# A nanobody against ribosome-binding factor A

An aspartate in a short helix, just ahead of a strand, marks one face of ribosome-binding factor A from a Chloroflexota bacterium. This protein is the target, and the binder is a nanobody (VHH). All structures and effects come from computation, and none has been measured.

Target sequence: MTRRTKQVGALIQKVIAEIVQKKIKNPFLSDYLISITDVDISKDFSSAKIYISYVPHDDEEEKIIDTLQKSEGFFRKELSNEIRLKKIPKLNFILDKTNFNVAKIEKLIKELPNNSESL

Starting nanobody: QVQLQESGGGLVQAGGSLRLSCAASGSLSSKYIIDWDRQAPGKQRELVATIGRRGKQRYADSVKGRFTISRDNAKNTVYLQMNSLKPEDTAVYYCNAIPQKSFNGFEHYWGQGTQVTVSS

In silico complex, binder last:
Amino acid sequence: MTRRTKQVGALIQKVIAEIVQKKIKNPFLSDYLISITDVDISKDFSSAKIYISYVPHDDEEEKIIDTLQKSEGFFRKELSNEIRLKKIPKLNFILDKTNFNVAKIEKLIKELPNNSESL
Amino acid sequence: QVQLQESGGGLVQAGGSLRLSCAASGSLSSKYIIDWDRQAPGKQRELVATIGRRGKQRYADSVKGRFTISRDNAKNTVYLQMNSLKPEDTAVYYCNAIPQKSFNGFEHYWGQGTQVTVSS
Repeated sequence: MTRRTKQVGALIQKVIAEIVQKKIKNPFLSDYLISITDVDISKDFSSAKIYISYVPHDDEEEKIIDTLQKSEGFFRKELSNEIRLKKIPKLNFILDKTNFNVAKIEKLIKELPNNSESL
Repeated sequence: QVQLQESGGGLVQAGGSLRLSCAASGSLSSKYIIDWDRQAPGKQRELVATIGRRGKQRYADSVKGRFTISRDNAKNTVYLQMNSLKPEDTAVYYCNAIPQKSFNGFEHYWGQGTQVTVSS
């Protein structure tokens, strides 16, 4: 991993997050809040894994990932407008299941005294 | 910033109905996901119903067909209509709101809870 791949990965993460929040008009996706939790770009910049989480949790995870993946062309076009790269990587959207632990930690904090959520 | 307060809980006989309200300070715009959760004594908090940013309603299997979630943005209020209540619905009911964030997880704003007790 190079300094450049780390910098480009972080930039892609920021841009994709902004696109998801501000530019997605898909009626199905727009009902959710979607977060980009990590981006893993290949050394040659040919591909990038885009890790996502979403709320509310329901049985639609496959449809969410499939819909994002079918929108790859839109995401790549928006990336090309925002980032100067020789080639825009192929995007592979992947559900990030590690965020289950964050939700569990938030529930534990609720049980502590002086937490406004416990009132 | 959103502050939430639940109301409408109480004691009701099995088969009865209650309507919970969640009044919010600030805007309950389409930028928020709104949930109703419940916690029975000795059990973990569980999701009961959610209403998405565009108003899509989702329910736990245990309450489908009996409970209806709705949102009135003009009144900054979310409702949970609970029909055909059962003793197993006895719990403290909480509303919570999840605002949009850039890319650093999700933050929940919780109400204080309202007790629902269903007697047989």

Residues are numbered sequentially along each chain, without an antibody numbering scheme. Every change is made in the binder, on the best design so far, called the current lead.

## CDR1 and CDR2

Trial 1 makes I33S in CDR1. The starting design cannot be placed reliably on the target, so I33 has no assignable contacts. Compared with this lead, the variant shows a predicted loss of affinity. Its placement is also uncertain, and no contact explains the result.

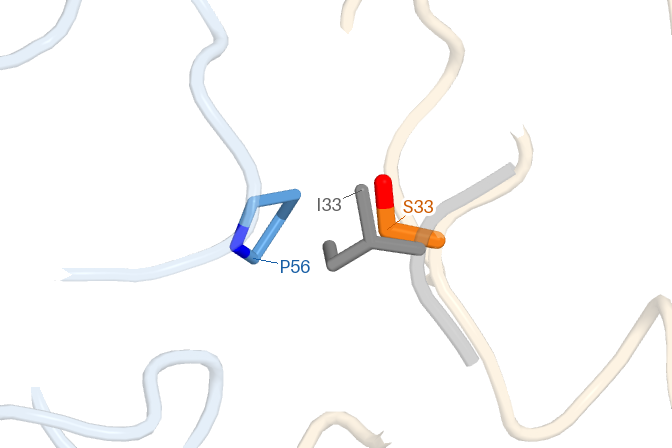
I33S near target P56, with the old binder laid onto the new pose (old side chain gray, new one orange, target residues blue). Only one of the repeated predictions is pictured each time, with dashes for its possible hydrogen bonds; some don't hold up in repeat predictions, and the text doesn't count them.

Trial 2 makes G52H in CDR2, where the glycine's contacts are likewise unknown. With G52H, predicted affinity falls. The binding mode stays unresolved, so the cause is unclear, and the starting design remains the lead.

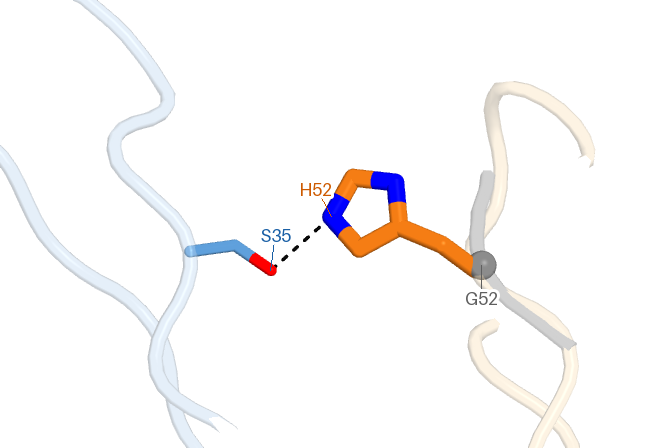
G52H near target S35, with the old binder laid onto the new pose.

Trial 3 makes R54T, replacing a CDR2 arginine that has no defined partner. The variant is predicted to be a stronger binder and becomes the current lead. A definite pose emerges, in which T54 rests against target S30 and D31 and hydrogen-bonds to D31 through both backbone and side chain. A short hydroxyl side chain probably lets the loop approach this carboxylate closely.

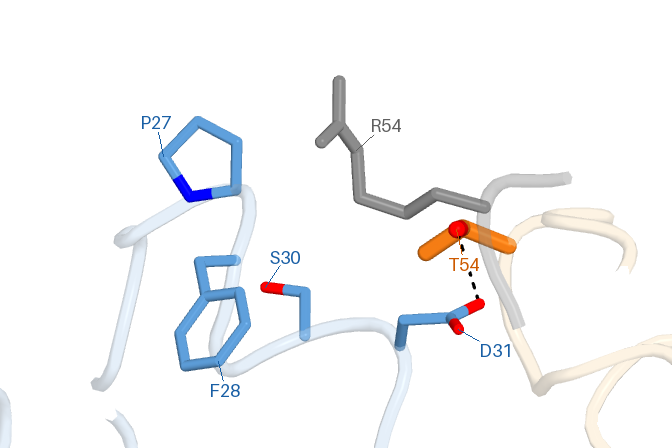
R54T with target P27, F28, S30 and D31.

## The target strand and flanking helices

Trial 4 combines I33V with E107L in CDR3. Binder I33 lies against target L33, V55 and P56, while E107 has no lasting contact. The pair brings a large predicted gain in affinity, and both changes are carried forward. The pose shifts: V33 keeps the same partners, L107 has no consistent one, and the backbone of binder S102 gains a hydrogen bond to target Q21. A smaller side chain or the removal of a charge may improve the seating, but neither change is isolated.

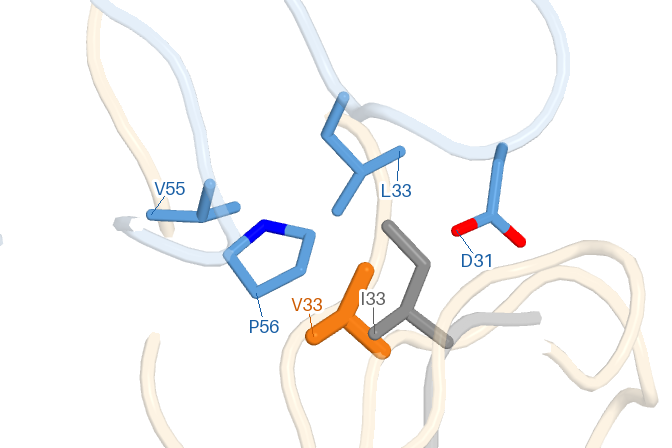
I33V with target D31, L33, V55 and P56.

Trial 5 makes T54S and K56R. Binder T54 contacts target S30 and D31, and K56 only grazes D31. With these changes, predicted affinity falls sharply. S54 keeps its bonds to D31 but leaves S30, and R56 bonds to D31 through its backbone and forms a salt bridge with target E60. The pose moves, breaking the bonds from binder R53 to target S30 and from binder S102 to target Q21, which may outweigh the new interactions.

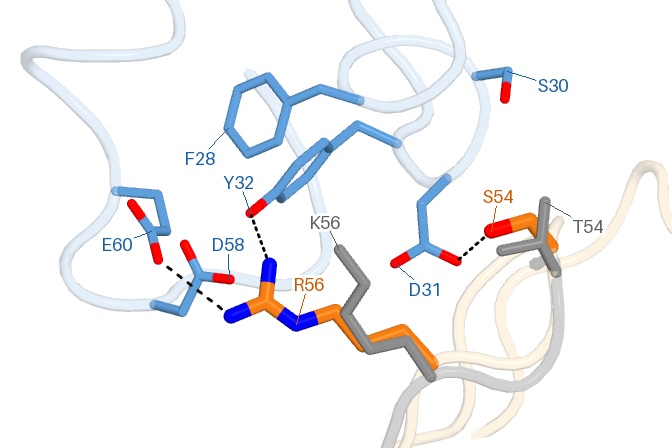
T54S and K56R with target F28, S30, D31, Y32, D58 and E60.

Trial 6 makes G52M, T54S and F106Y. Binder G52 brushes target D31 and T54 bonds to it. In CDR3, F106 covers target L33, I34, S35, S53, Y54, V55 and L119, with a backbone bond to S118. The variant is predicted to be a much weaker binder than the current lead. No reliable pose remains. Crowding by the methionine or by the tyrosine hydroxyl is plausible, though no single change can be blamed.

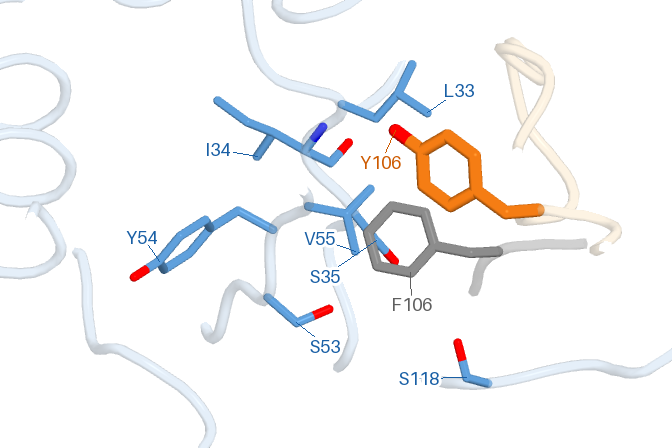
F106Y with target L33, I34, S35, S53, Y54, V55 and S118, the variant laid onto the earlier pose.

Trial 7 makes P99R, Q100M and F103Y in CDR3. Binder P99 skims target L33, Q100 lies against Q21 and L33, and F103 lightly meets A17, Q21, S35 and I36. This binder shows a predicted gain in affinity and becomes the current lead. R99 remains peripheral, M100 extends to target I34 and S35, and Y103 settles on target K14 and A17 with a backbone bond to Q21. Elsewhere, binder K56 pairs with target E60 and binder H108 bonds to target E106. Broader coverage of the strand and helix may explain the gain, which belongs to the changes as a group.

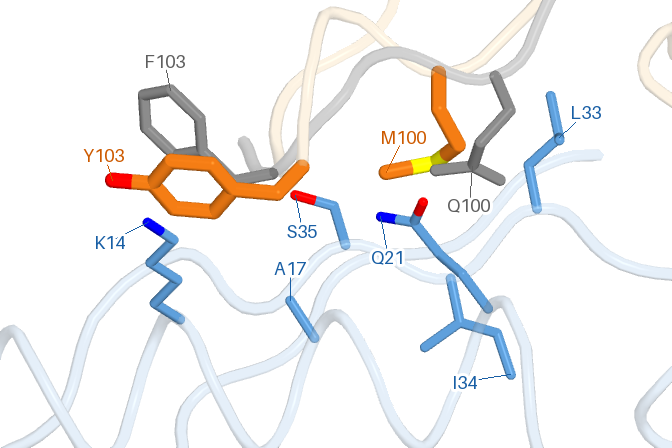
F103Y and Q100M with target K14, A17, Q21, L33, I34 and S35.

## Around target L33, P56 and D58

Trial 8 makes T50S, G52P and I98R. Binder T50 sits against target P56, G52 next to D31, and I98 against L33. With these changes, computed affinity drops steeply. The binder can no longer be placed with confidence. Arginine brings charge to a nonpolar contact, proline constrains CDR2 and serine lacks threonine's methyl group, so any of them could contribute.

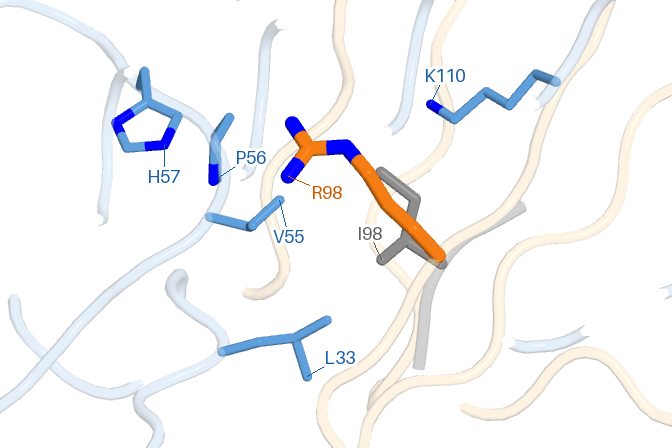
I98R with target L33, V55, P56, H57 and K110, the variant laid onto the earlier pose.

Trial 9 makes R58I and Y103Q. Binder R58 forms salt bridges with target D31 and D58 and lies along P56, while Y103 contacts target K14, A17 and Q21. The variant is predicted to bind more weakly than the current lead. I58 still touches target P56 and D58 but cannot form salt bridges, and Q103 only skims the helix. Binder K56 picks up a bridge to target D58, apparently without making up for these losses.

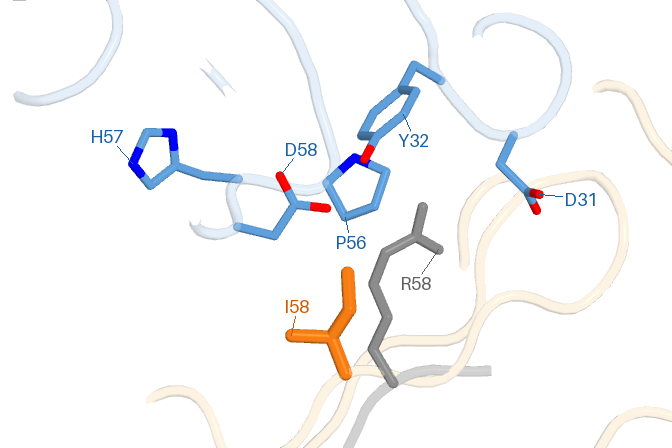
R58I with target D31, Y32, P56, H57 and D58.

Trial 10 makes K31V in CDR1, where the lysine has only a glancing contact with target L33. The variant shows essentially no change in predicted affinity and is not carried forward. Valine is just as peripheral, which probably explains the tolerance. The bond from binder H108 to target E106 disappears at no evident cost.

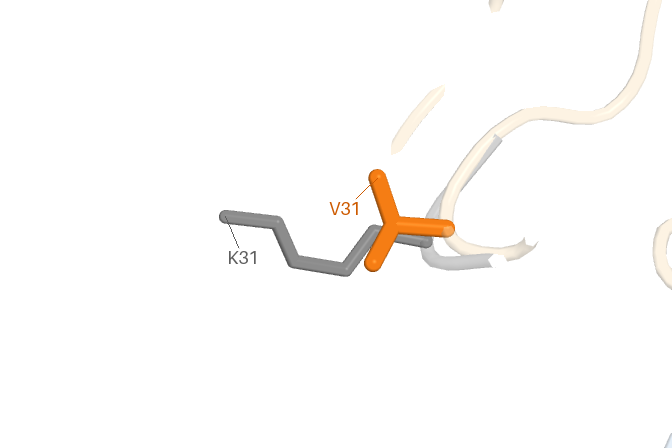
K31V, with no target residue close enough to be drawn.

Trial 11 makes R53P, R58E and H108N. Binder R53 hydrogen-bonds to target S30 and D31 and lies against Y32 and L33. Binder R58 bridges to target D31 and D58, and H108 contacts target E106 and K110. With these changes, predicted affinity falls markedly. P53, which has no backbone NH, loses its hydrogen bonds, and binder T54 and G55 lose their backbone bonds to D31. E58 puts negative charge beside target D58, and N108 bonds to target N114 instead. Both the disturbed loop and the repulsion are plausible causes.

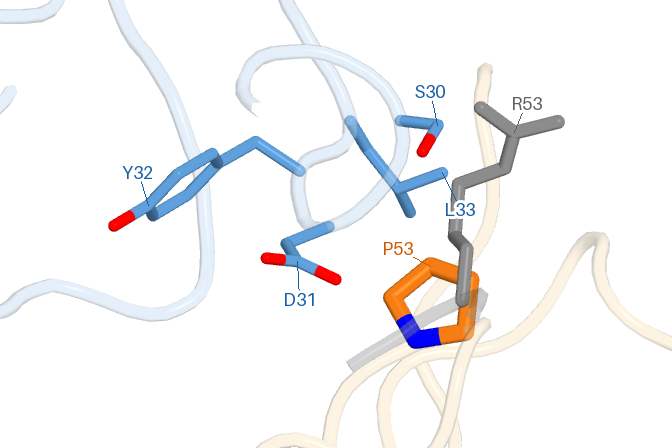
R53P with target S30, D31, Y32 and L33.

Trial 12 makes G52F, S102G and F106E. Binder G52 and S102 lightly touch target D31 and Q21, respectively, and F106 covers target L33, S35, S53, Y54 and V55. The variant is predicted to be a far weaker binder. It has no dependable pose. Glutamate seems ill suited to the largely nonpolar surface under F106, but a ring at position 52 or a looser CDR3 could also be responsible.

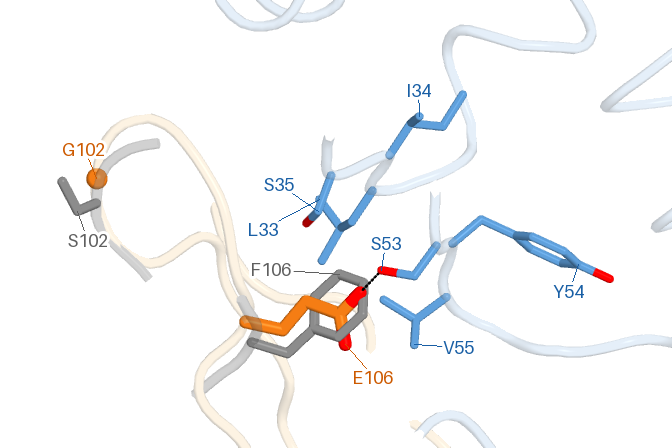
F106E and S102G with target L33, I34, S35, S53, Y54 and V55.

## The CDR2 turn and the CDR3 contact surface

Trial 13 makes R53T and Y103S. Binder R53 lies along target D31, Y32 and L33, bonding to S30 and D31, and Y103 rests on target K14 and A17. Against the current lead, predicted affinity is about the same, and the lead stays. T53 preserves the backbone bonds to D31. S103 makes little contact, but binder N104 now lies against target A17 and I36 and may compensate. Neither long side chain appears essential.

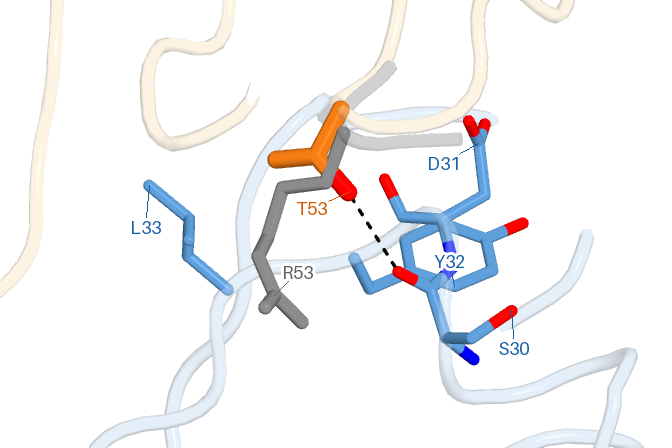
R53T with target S30, D31, Y32 and L33.

Trial 14 makes G52K, replacing the glycine that just reaches target D31. With G52K, predicted affinity falls. The lysine touches target D31 and P56, hydrogen-bonds to Y32 and forms a salt bridge with D58. However, binder R53, T54 and G55 each lose a backbone bond to D31. The added side chain probably displaces the turn, costing more than its own contacts supply.

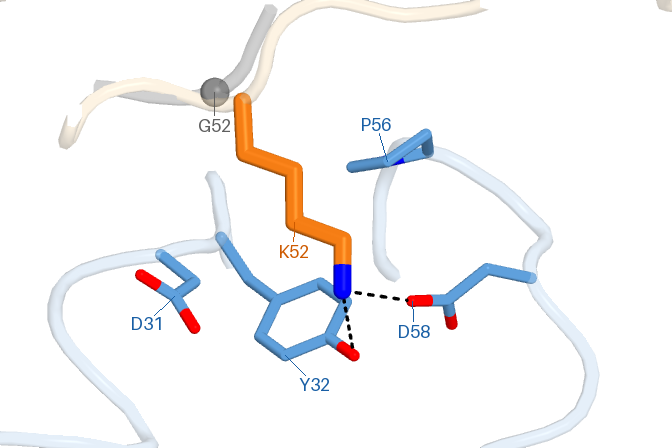
G52K with target D31, Y32, P56 and D58.

Trial 15 makes G52D at the same glycine beside target D31. The variant is predicted to be a weaker binder than the current lead. D52 presses against target D31 and P56, bringing like charges together, and binder R53 loses its backbone bonds to D31. Repulsion may contribute, but since either charge is unfavorable here, lack of room is the likelier shared cause.

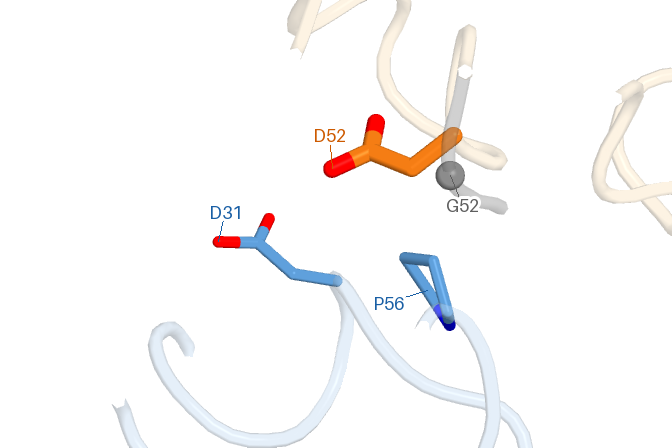
G52D with target D31 and P56.

Trial 16 makes R99Y, N104Q and F106L. Binder R99 grazes target L33, N104 lightly meets Q13, Q21, S35 and I36, and F106 spans L33, S35, S53, Y54 and V55. This binder shows a large predicted loss of affinity. Y99 stays marginal, Q104 has no stable contact, and L106 reaches only target L33 and V55. The pose shifts, and binder G105 loses its backbone bond to target S35. Leucine probably covers too little of the strands, although its effect is not isolated.

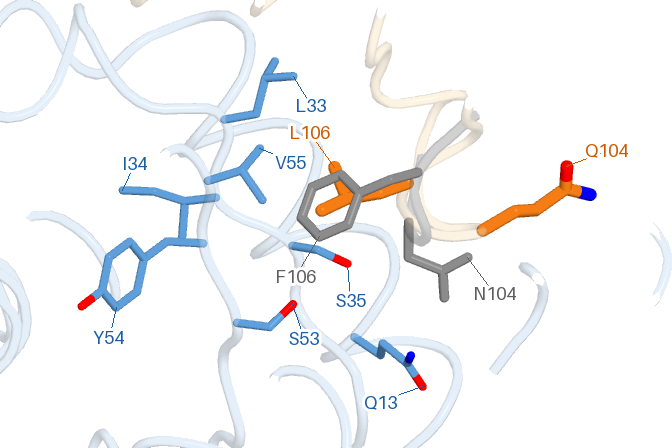
F106L and N104Q with target Q13, L33, I34, S35, S53, Y54 and V55.

Trial 17 makes R58E alone, replacing the arginine that bridges to target D31 and D58. With R58E, predicted affinity falls sharply. The salt bridges vanish, and the glutamate sits near target D58 and E60, where it is probably repelled. This change could by itself account for the loss in trial 11, so the cost of the proline there remains unknown.

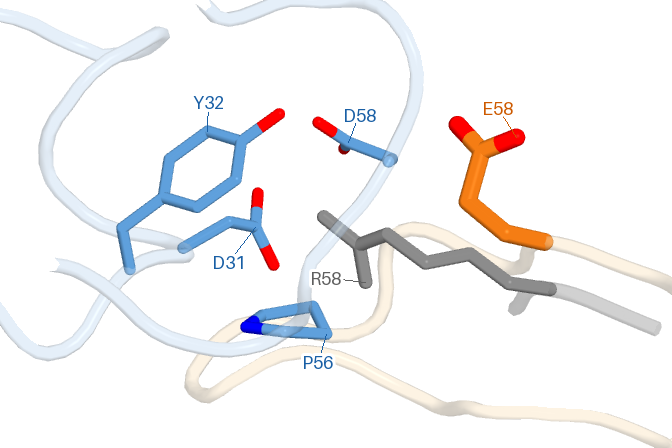
R58E with target D31, Y32, P56 and D58.

Trial 18 makes R53L, at the arginine that lies along target D31, Y32 and L33 and bonds to S30 and D31. The variant is predicted to be a roughly equivalent binder, and the current lead stays. Leucine gives up the bond to S30 but keeps the packing and the backbone bonds to D31. As with threonine, this suggests that position 53 contributes mainly through its backbone.

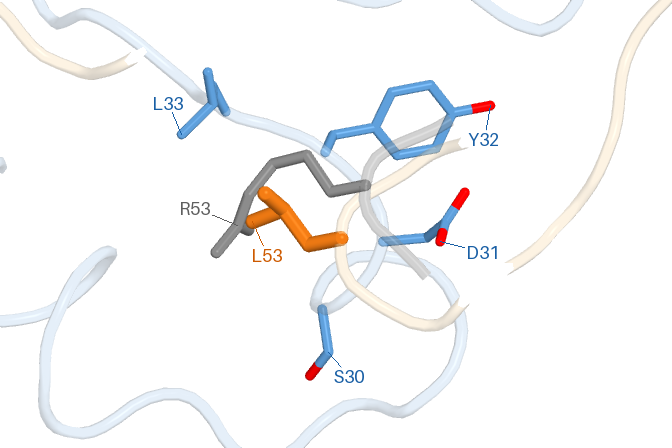
R53L with target S30, D31, Y32 and L33.

## The complete interface

The best design overall is the lead from trial 7, carrying I33V, R54T, P99R, Q100M, F103Y and E107L. It has a confidently modelled interface and is predicted to bind far more strongly than the starting nanobody.

Final sequence: QVQLQESGGGLVQAGGSLRLSCAASGSLSSKYVIDWDRQAPGKQRELVATIGRTGKQRYADSVKGRFTISRDNAKNTVYLQMNSLKPEDTAVYYCNAIRMKSYNGFLHYWGQGTQVTVSS

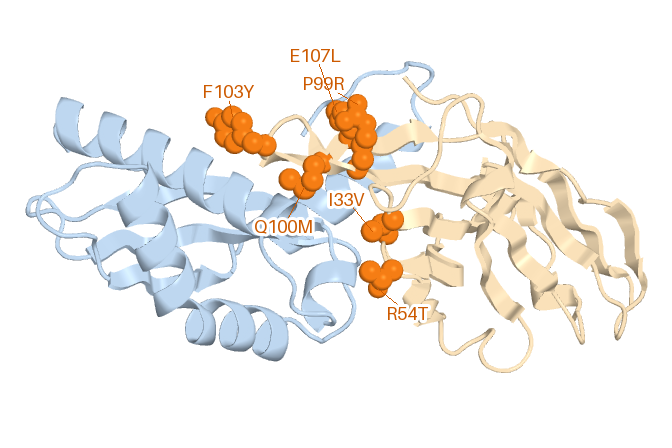
The final complex, with the target pale blue, the binder pale orange and side chains that differ from the start as orange spheres.

At target D31, the predictions favor a closely fitted CDR2 turn, with backbone hydrogen bonds from binder positions 53 to 56. Glycine at 52 appears to leave the necessary room, and threonine at 54 adds a side-chain bond. Arginine at 58 complements target D31 and D58, while lysine at 56 reaches target E60.

Around target L33, V55 and P56, the favored design offers mostly nonpolar side chains: binder V33, T50, I98, M100 and the broad ring of F106. Support for these comes chiefly from modelled contacts and combined changes. Binder positions 31 and 53 tolerate other residues, and 103 may too.

The predictions argue against adding a side chain at binder position 52 or negative charge at 58 and, less firmly, against replacing F106 or putting charge at 98. They give no advantage to a new salt bridge that comes at the expense of the backbone bonds around target D31.